# Mutating a nanobody against flagellar protein FliT

Target, FliT from Alphaproteobacteria (possibly a single domain): METILHYIQELQRMADDLAGGVSDVTRYEEECESFFARLEEIVGDNFPAQASFLEARLTGARANMAYLLRQQGDMERHQSLVKRGLDGIYQSLKNPPLQVEADDGEGDYTY

Starting nanobody: QVQLVESGGRLVQTGGSLRLSCAASGDTFGIDLMGWFRQAPGKEREFVAAIYVDDGNTYYADSVAGRFTISRDNAKNTVALQMNSLKPEDTAIYYCAADLLTPDGYYKFYWGQGTQVTVSS

Here is the predicted structure of the unmutated complex.
């Protein structure tokens, strides 16, 4: 069975390839869609949406990959944002986010 | 420890606009994403919008795309949610949240106490 790491690594490789420029994006379009769809399924199955920013990271990685697929400049920034989102997803799958109720700024005055 | 202070929730009419604000303070080094979740009566809390605090890139849930705008101010530790074209189904408690990457490689997901938004017919 393919690992989640495989999907993340392949999407990162495709972001690197696209950022370096490619002559035919059609192959990448299909592969990116397939790998993002599977990754989104795995994240949805394993993490409640209310418990993290994983949905935001997926949305961001997917949007920036779509920008790379257009081959229209600012490639290094979009590449970096794809990889940032994917790294955050990988870390959260390895080490599920710790839930912390933030202070409201009033609790620190107790003696 | 991180403090998150939400403000701006109130009663508004359908079609109206409202701006929420959230200030983060305390041990905020390492905050990666800030954003908003909401919880309507009888429903689970859901993602609304997020922004990367260092570069300003934004992301939205489909249900609010085109109507809501998340932004940061120049302080980078304060975010706002501009909500336009409000509908009764936007009625919820809105929670500010922040995702902090520790040096150990863990995310801590902080969330506040919430601010009530009520959209009347």
């Amino acid at each position: 069975m393919e690992t989640i790491l495989h999907y993340i690594q392949e999407l990162q490789r495709m972001a690197d390839d696209l950022a370096g420029g490619v002559s035919d994006v059609t192959r990448y379009e299909e592969e990116c869609e397939s790998f993002f769809a599977r990754l989104e399924e795995i994240v949805g199955d394993n993490f409640p949406a209310q418990a993290s920013f994983l949905e935001a990271r997926l949305t961001g990685a997917r949007a920036n990959m779509a920008y790379l697929l257009r081959q229209q400049g600012d490639m290094e920034r979009h590449q970096s944002l794809v990889k940032r989102g994917l790294d955050g997803i990988y870390q959260s799958l390895k080490n599920p986010p710790l839930q912390v109720e933030a202070d409201d700024g009033e609790g620190d005055y107790t003696y | 420890q991180v403090q998150l202070v939400e403000s701006g929730g109130r009663l508004v009419q359908t079609g109206g606009s409202l701006r929420l604000s959230c200030a983060a303070s305390g041990d905020t080094f390492g905050i990666d994403l800030m954003g908003w979740f909401r919880q309507a009566p009888g429903k689970e809390r859901e993602f609304v919008a997020a922004i990367y605090v260092d570069d300003g890139n934004t992301y939205y849930a489909d249900s609010v795309a085109g109507r809501f705008t998340i932004s940061r101010d120049n302080a980078k530790n304060t975010v706002a949610l501009q909500m336009n074209s409000l509908k009764p189904e936007d009625t919820a408690i809105y929670y500010c949240a922040a995702d902090l990457l520790t040096p150990d490689g863990y995310y801590k997901f902080y969330w506040g106490q919430g601010t009530q938004v009520t959209v009347s017919s």

Residues are numbered sequentially along each chain, not by an antibody scheme. All structures and outcomes here are computed, and none has been measured.

The site on FliT includes a helical surface bearing Phe53, Arg57 and Arg84, and an extended stretch from Leu98 to Asp103. The nanobody meets the helices with all three CDRs and part of its framework, while the end of CDR3 pairs with the extended stretch through backbone hydrogen bonds. Each mutant is compared with the parent, the best design so far.

## 1. Y52L

Tyr52 in CDR2 lies against the target's Arg84. With leucine in its place, the mutant is a far poorer predicted binder, and no reliable pose emerges. A flat aromatic ring can support an arginine side chain, which the shorter, branched leucine probably does less well.

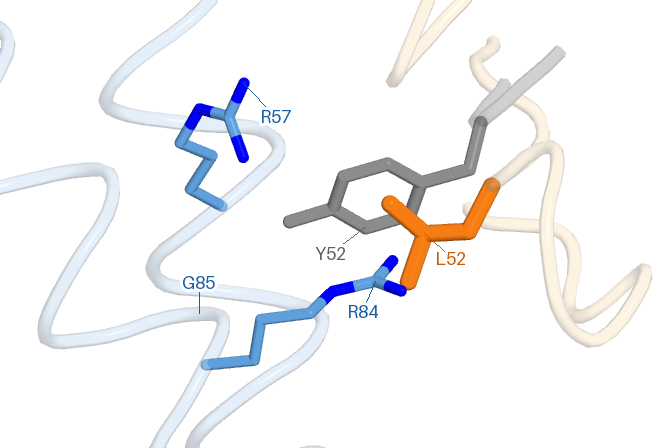
Y52L near target Arg57, Arg84 and Gly85, with the old side chain gray, the new one orange and target residues blue. Only one of the repeated predictions is pictured each time, with dashes for its possible hydrogen bonds; the text goes by what most predictions agree on, which may be fewer bonds.

## 2. Y110K

Tyr110 in CDR3 rests on target Val100 and Ala102. The lysine mutant ranks lower. Lys110 leaves those residues for a salt bridge with Asp108 in the target's tail. Elsewhere, the binder's Trp111 replaces Leu4 against target Ala102, and its Tyr107 loses a hydrogen bond to target Arg57. An exposed ion pair seems a poor exchange for nonpolar contact along the strand.

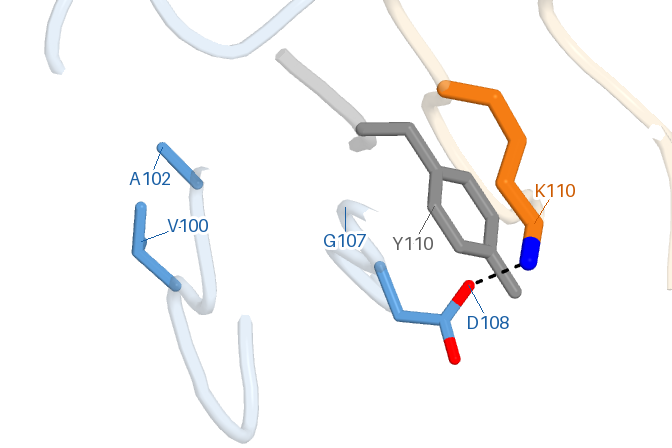
Y110K with target Val100, Ala102, Gly107 and Asp108.

## 3. G35D

Gly35 in CDR1 only grazes the target's Phe53. Aspartate here is predicted to weaken binding greatly, and the complex has no dependable pose. Several binder residues surround Phe53, so the added side chain probably crowds that pocket while also burying a charge.

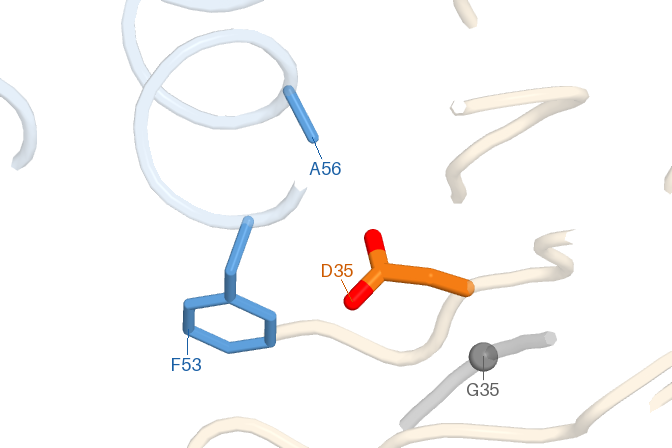
G35D beside target Phe53 and Ala56.

## 4. Y106K

Tyr106 in CDR3 contacts target Asn95. With lysine, the ranking is essentially unchanged, and the parent is kept. Lys106 touches Asn95 too, suggesting that this contact does not need a ring. Meanwhile, binder Asn57 gains a hydrogen bond to target Arg77, and binder Tyr59 loses one to target Asn64.

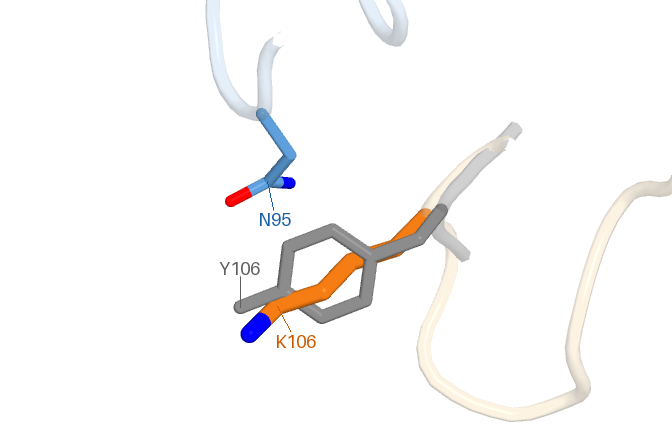
Y106K next to target Asn95.

## 5. G105T

Gly105 in CDR3 sits at the edge of contact with target Gln91 and Asn95. The modelled interaction gets weaker with threonine. Thr105 finds no consistent partner, and the pose shifts. Binder Leu101 and Trp111 pick up contacts, but the hydrogen bonds from binder Tyr59 to target Asn64 and binder Tyr107 to target Arg57 disappear. The loop may need a backbone shape that glycine adopts more easily.

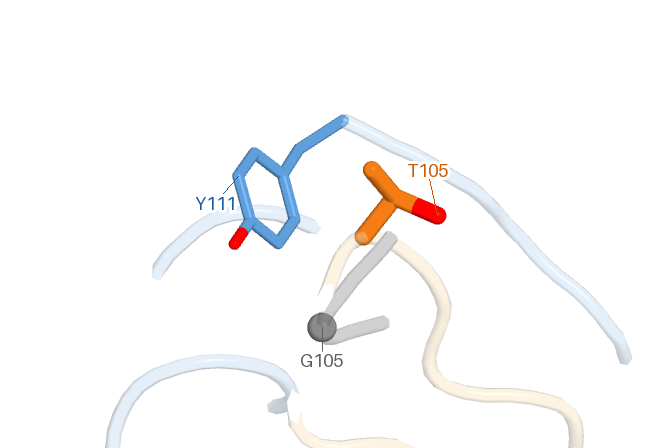
G105T with target Tyr111, the old binder superimposed on the new pose.

## 6. D32N

Asp32 in CDR1 forms salt bridges with target Arg57 and Arg84. Its neutral counterpart, asparagine, ranks worse. Asn32 is left with a hydrogen bond to Arg84. Because the two side chains are nearly the same size, the missing charge is the likely cause.

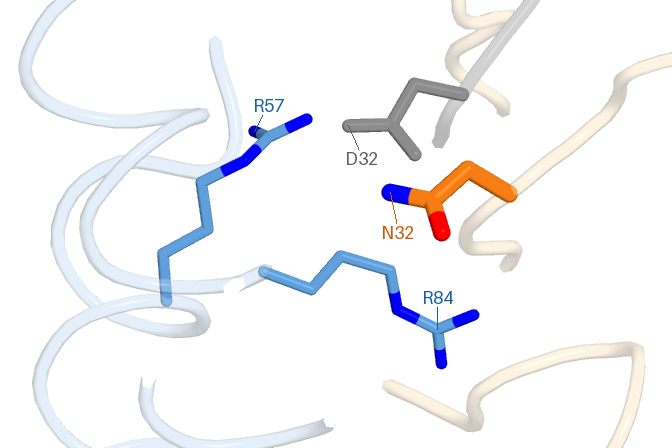
D32N with target Arg57 and Arg84.

## 7. Y52S

Serine replaces CDR2's Tyr52, the ring against target Arg84. The mutant ranks far lower, and its placement on the target is uncertain. A small hydroxyl side chain presumably cannot supply the surface that tyrosine offers the arginine.

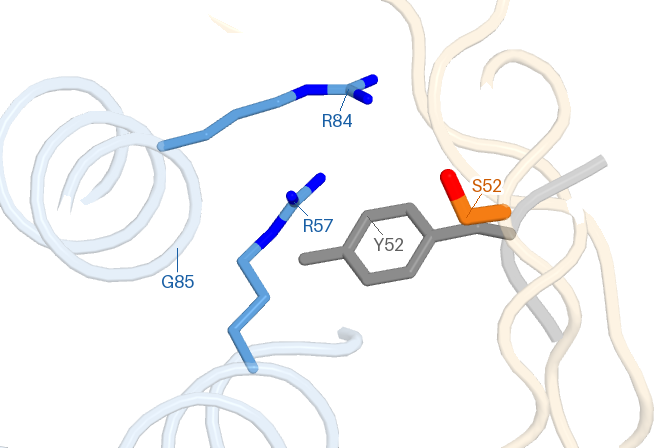
Y52S near target Arg57, Arg84 and Gly85.

## 8. Y107K

Tyr107 in CDR3 lies against target Arg57, Gly88 and Pro97, hydrogen bonds to Arg57, and pairs its backbone with Leu98. Lysine makes a poorer predicted binder. Lys107 touches target Ser92 and brings a positive charge close to Arg57. The pose moves, and binder Phe109 loses its backbone bond to target Leu98. Both the missing ring and charge repulsion probably contribute.

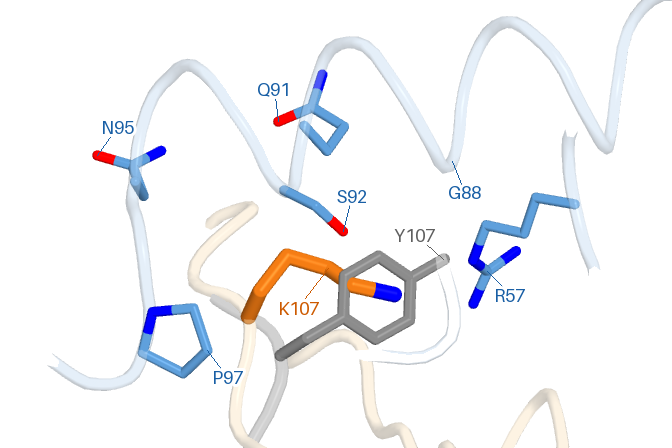
Y107K among target Arg57, Gly88, Gln91, Ser92, Asn95 and Pro97.

## 9. D55A

Asp55 in CDR2 makes a salt bridge with target Arg84. Changing it to alanine is predicted to strengthen binding, and the mutant becomes the parent. Ala55 only brushes target Arg77, Leu81 and Arg84, while binder Asn57 gains a hydrogen bond to Arg77. Binder Asp32 and Asp54 already pair with Arg84, so Asp55 may have added more crowding of negative charge than useful attraction.

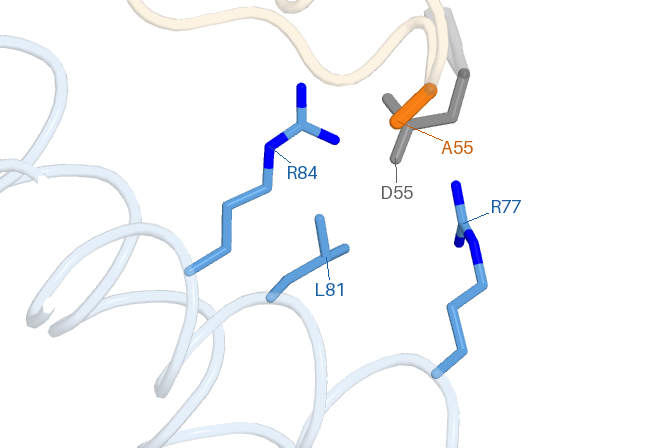
D55A with target Arg77, Leu81 and Arg84.

## 10. N57S

In the new parent, CDR2's Asn57 hydrogen bonds to target Arg77 and touches Leu81. The serine mutant ranks higher and takes over as parent, carrying both D55A and N57S. Ser57 makes only glancing contact with those two residues, so the contacts do not explain the gain. A smaller side chain may simply let the loop settle more comfortably.

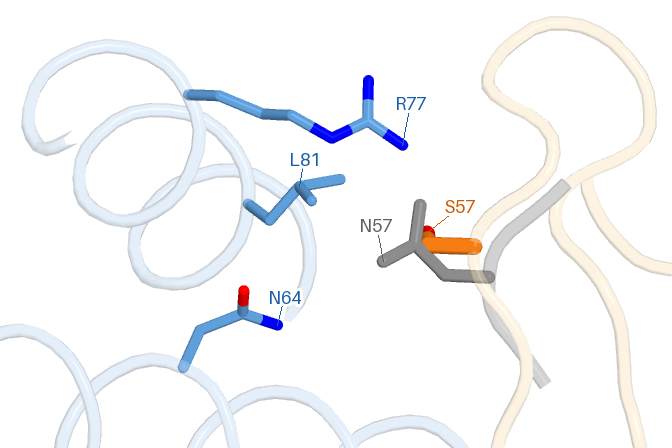
N57S near target Asn64, Arg77 and Leu81.

## 11. Y52S

Serine is tried at binder position 52 in this parent, where the tyrosine touches target Leu81 as well as Arg84. The modelled interaction gets much weaker. Ser52 holds no lasting contact, binder Tyr59 loses its hydrogen bond to target Asn64, and binder Tyr107 loses target Pro97 and its backbone bond to Leu98. The ring may help seat the whole nanobody, with or without the neighboring CDR2 mutations.

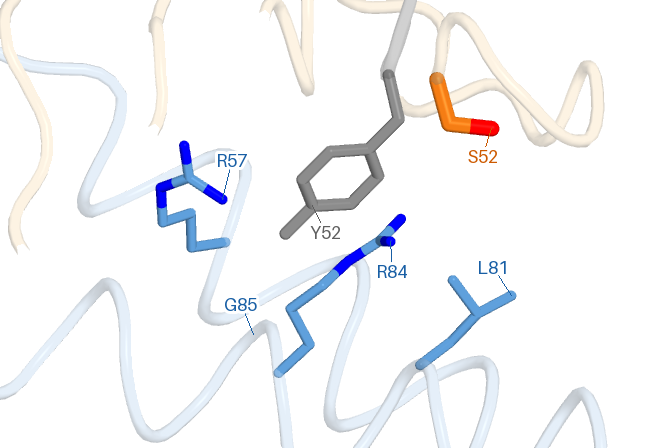
Y52S with target Arg57, Leu81, Arg84 and Gly85.

## 12. Y52I

Isoleucine takes the place of binder Tyr52 against target Leu81 and Arg84. This mutant ranks far worse, with no trustworthy pose. Together with the leucine result, that suggests hydrophobicity alone is insufficient and that the ring's shape or reach matters.

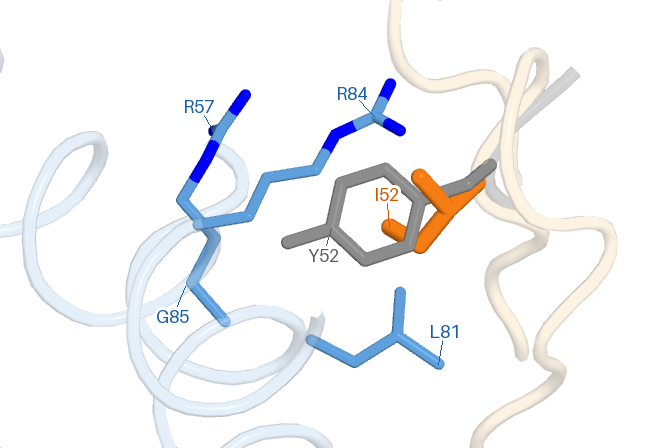
Y52I superimposed on the parent's pose, with target Arg57, Leu81, Arg84 and Gly85.

## 13. A50S

Ala50 in CDR2 sets its methyl group against target Phe53. Serine yields a much poorer predicted binder. Ser50 leaves Phe53 and only skims target Ala56. Framework Phe37 and Phe47 gain contacts, while binder Tyr107 loses target Pro97 and its hydrogen bond to Arg57. Even one hydroxyl appears costly in the nonpolar lining around Phe53.

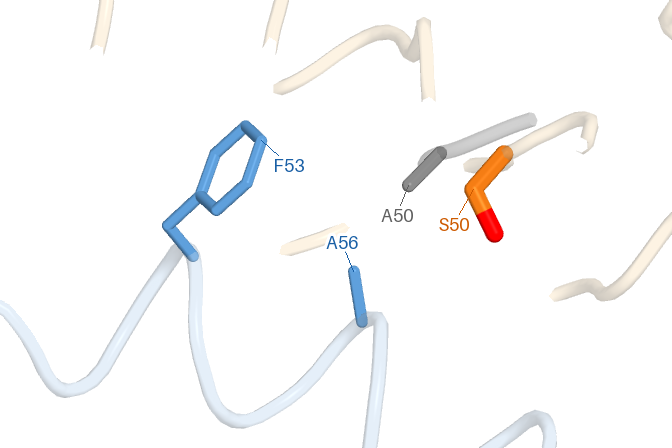
A50S beside target Phe53 and Ala56.

## 14. G35M

Methionine replaces CDR1's Gly35, which lies just within reach of target Phe53. The mutant ranks lower. Met35 contacts target Ala56, and binder Tyr52 gains a hydrogen bond to target Arg57, but binder Leu33 and Ala50 both lose Phe53. Glycine probably leaves room for that ring. A nonpolar side chain intrudes too, though at less cost than aspartate.

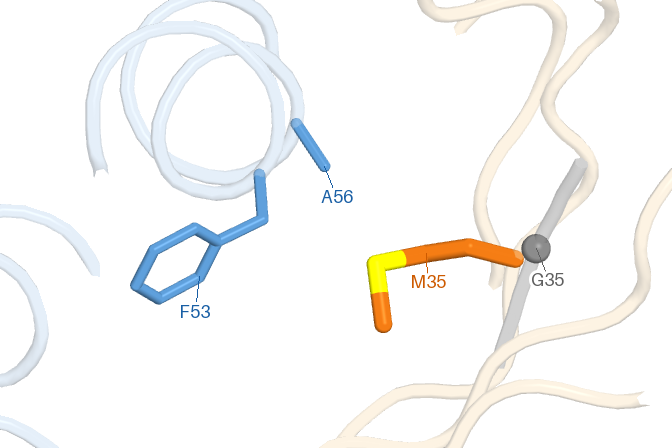
G35M with target Phe53 and Ala56.

## 15. D32H

Histidine replaces CDR1's Asp32, the partner of target Arg57 and Arg84. The mutation is predicted to weaken binding sharply, and no convincing pose is found. Like asparagine, histidine lacks the negative charge, and its extra bulk may account for the larger penalty.

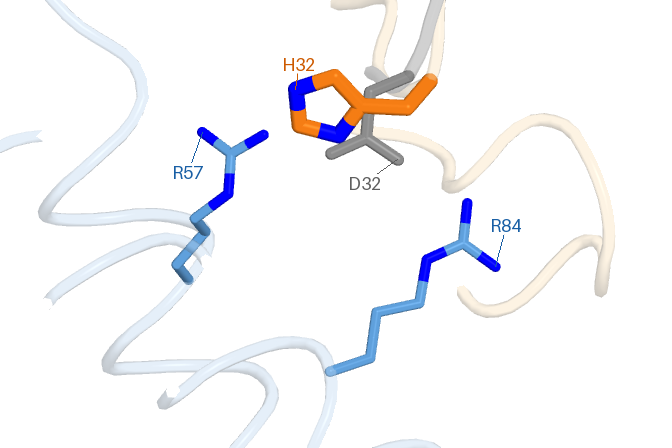
D32H superimposed on the parent's pose, with target Arg57 and Arg84.

## 16. Y107I

In this parent, CDR3's Tyr107 touches target Arg57, Gly88, Gln91 and Pro97, with hydrogen bonds to Arg57 and the Leu98 backbone. With isoleucine, the modelled interaction gets weaker. Ile107 keeps Gly88, Pro97 and the backbone bond but reaches neither Arg57 nor Gln91. New framework contacts with target Asp103 do not compensate. Lysine and isoleucine both give up tyrosine's favorable contact with Arg57, a plausible shared cause.

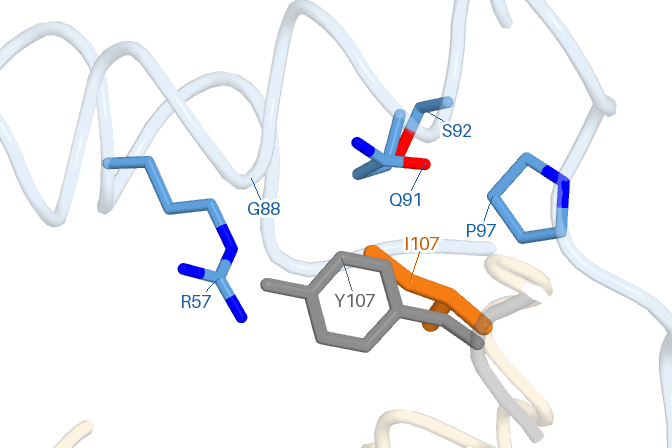
Y107I among target Arg57, Gly88, Gln91, Ser92 and Pro97.

## 17. L33I

Leu33 in CDR1 touches both Phe53 and Arg57 of the target. Its isomer isoleucine ranks much worse. Ile33 retains Phe53 but loses Arg57, even as the binder's N-terminal residues gain contacts with target Asp103. Branching closer to the backbone may fit this spot poorly, although the contacts only partly explain so large a drop.

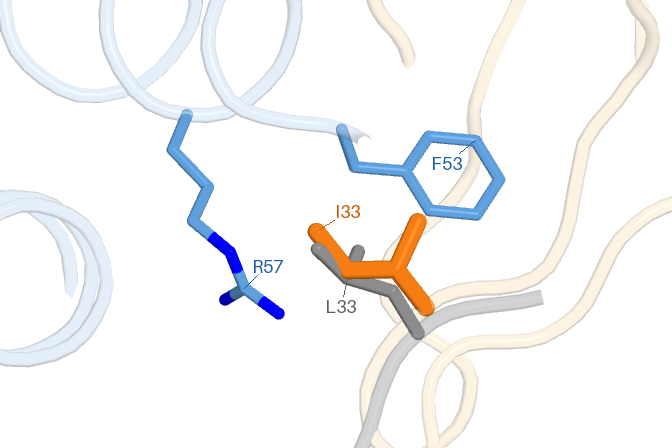
L33I with target Phe53 and Arg57.

## 18. Y52E

Glutamate replaces binder Tyr52, which rests on target Leu81 and Arg84. The result is a far poorer predicted binder. Glu52 makes no salt bridge with Arg84 and only just reaches Leu81, and binder Tyr59 loses its hydrogen bond to target Asn64. As with the other replacements here, losing the ring is the likely problem, and an opposite charge near the arginine does not make up for it.

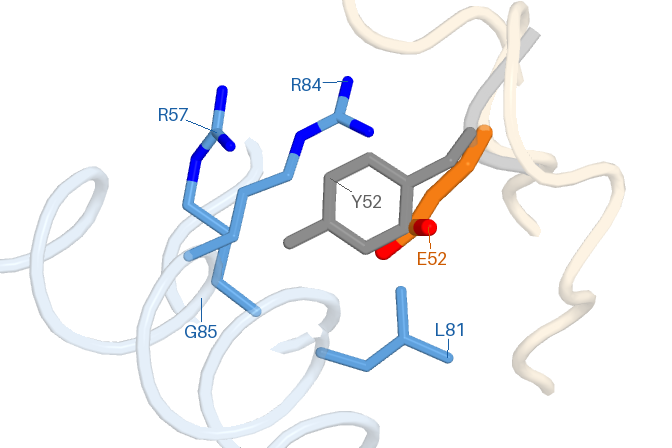
Y52E near target Arg57, Leu81, Arg84 and Gly85.

## The best design

The best design carries D55A and N57S: QVQLVESGGRLVQTGGSLRLSCAASGDTFGIDLMGWFRQAPGKEREFVAAIYVDAGSTYYADSVAGRFTISRDNAKNTVALQMNSLKPEDTAIYYCAADLLTPDGYYKFYWGQGTQVTVSS

It ranks far higher than the starting nanobody, and its predicted interface is of moderate confidence. In this model, the backbone of binder Ala55 hydrogen bonds to target Arg77, and that of binder Gly105 to target Asn95.

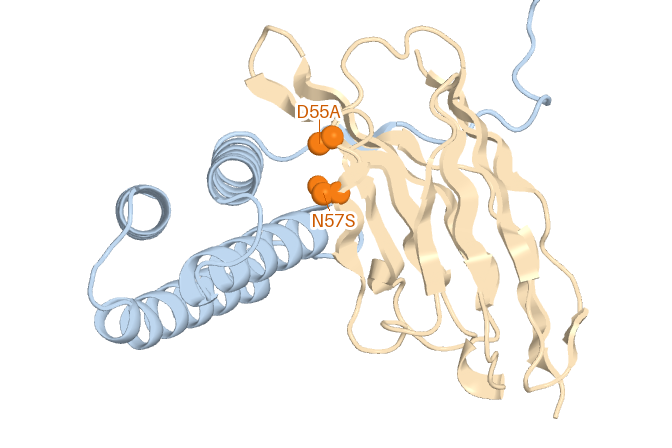
The final complex, with the target pale blue, the binder pale orange and the side chains changed by D55A and N57S as orange spheres.

## What this target wants from a binder

Around target Phe53, the predictions favor a closely fitted, largely nonpolar pocket, with leucine at binder position 33, alanine at 50 and glycine at 35 to leave space. Binder Phe37, Ala97, Asp99 and Phe109 also touch this ring, but are untested.

At target Arg57 and Arg84, they favor a mix of charge and aromatic surface: aspartate at binder position 32 and tyrosines at 52 and 107. Position 52 is especially demanding, tolerating none of the aliphatic, polar or acidic replacements tried. Binder Asp54 and Asp99 supply further salt bridges, also untested. Toward target Arg77 and Leu81, small neutral residues at binder positions 55 and 57 are preferred, even at the price of a salt bridge or side-chain hydrogen bond.

Along the target's strand, the modelled complex keeps backbone pairing with Leu98 and Val100. Glycine is favored at binder position 105 and tyrosine at 110, while 106 accepts lysine as readily as tyrosine.

The predictions argue against adding bulk or polarity beside target Phe53, removing the charge of binder Asp32, placing a positive charge near target Arg57, and giving up the tyrosine rings that meet the arginines.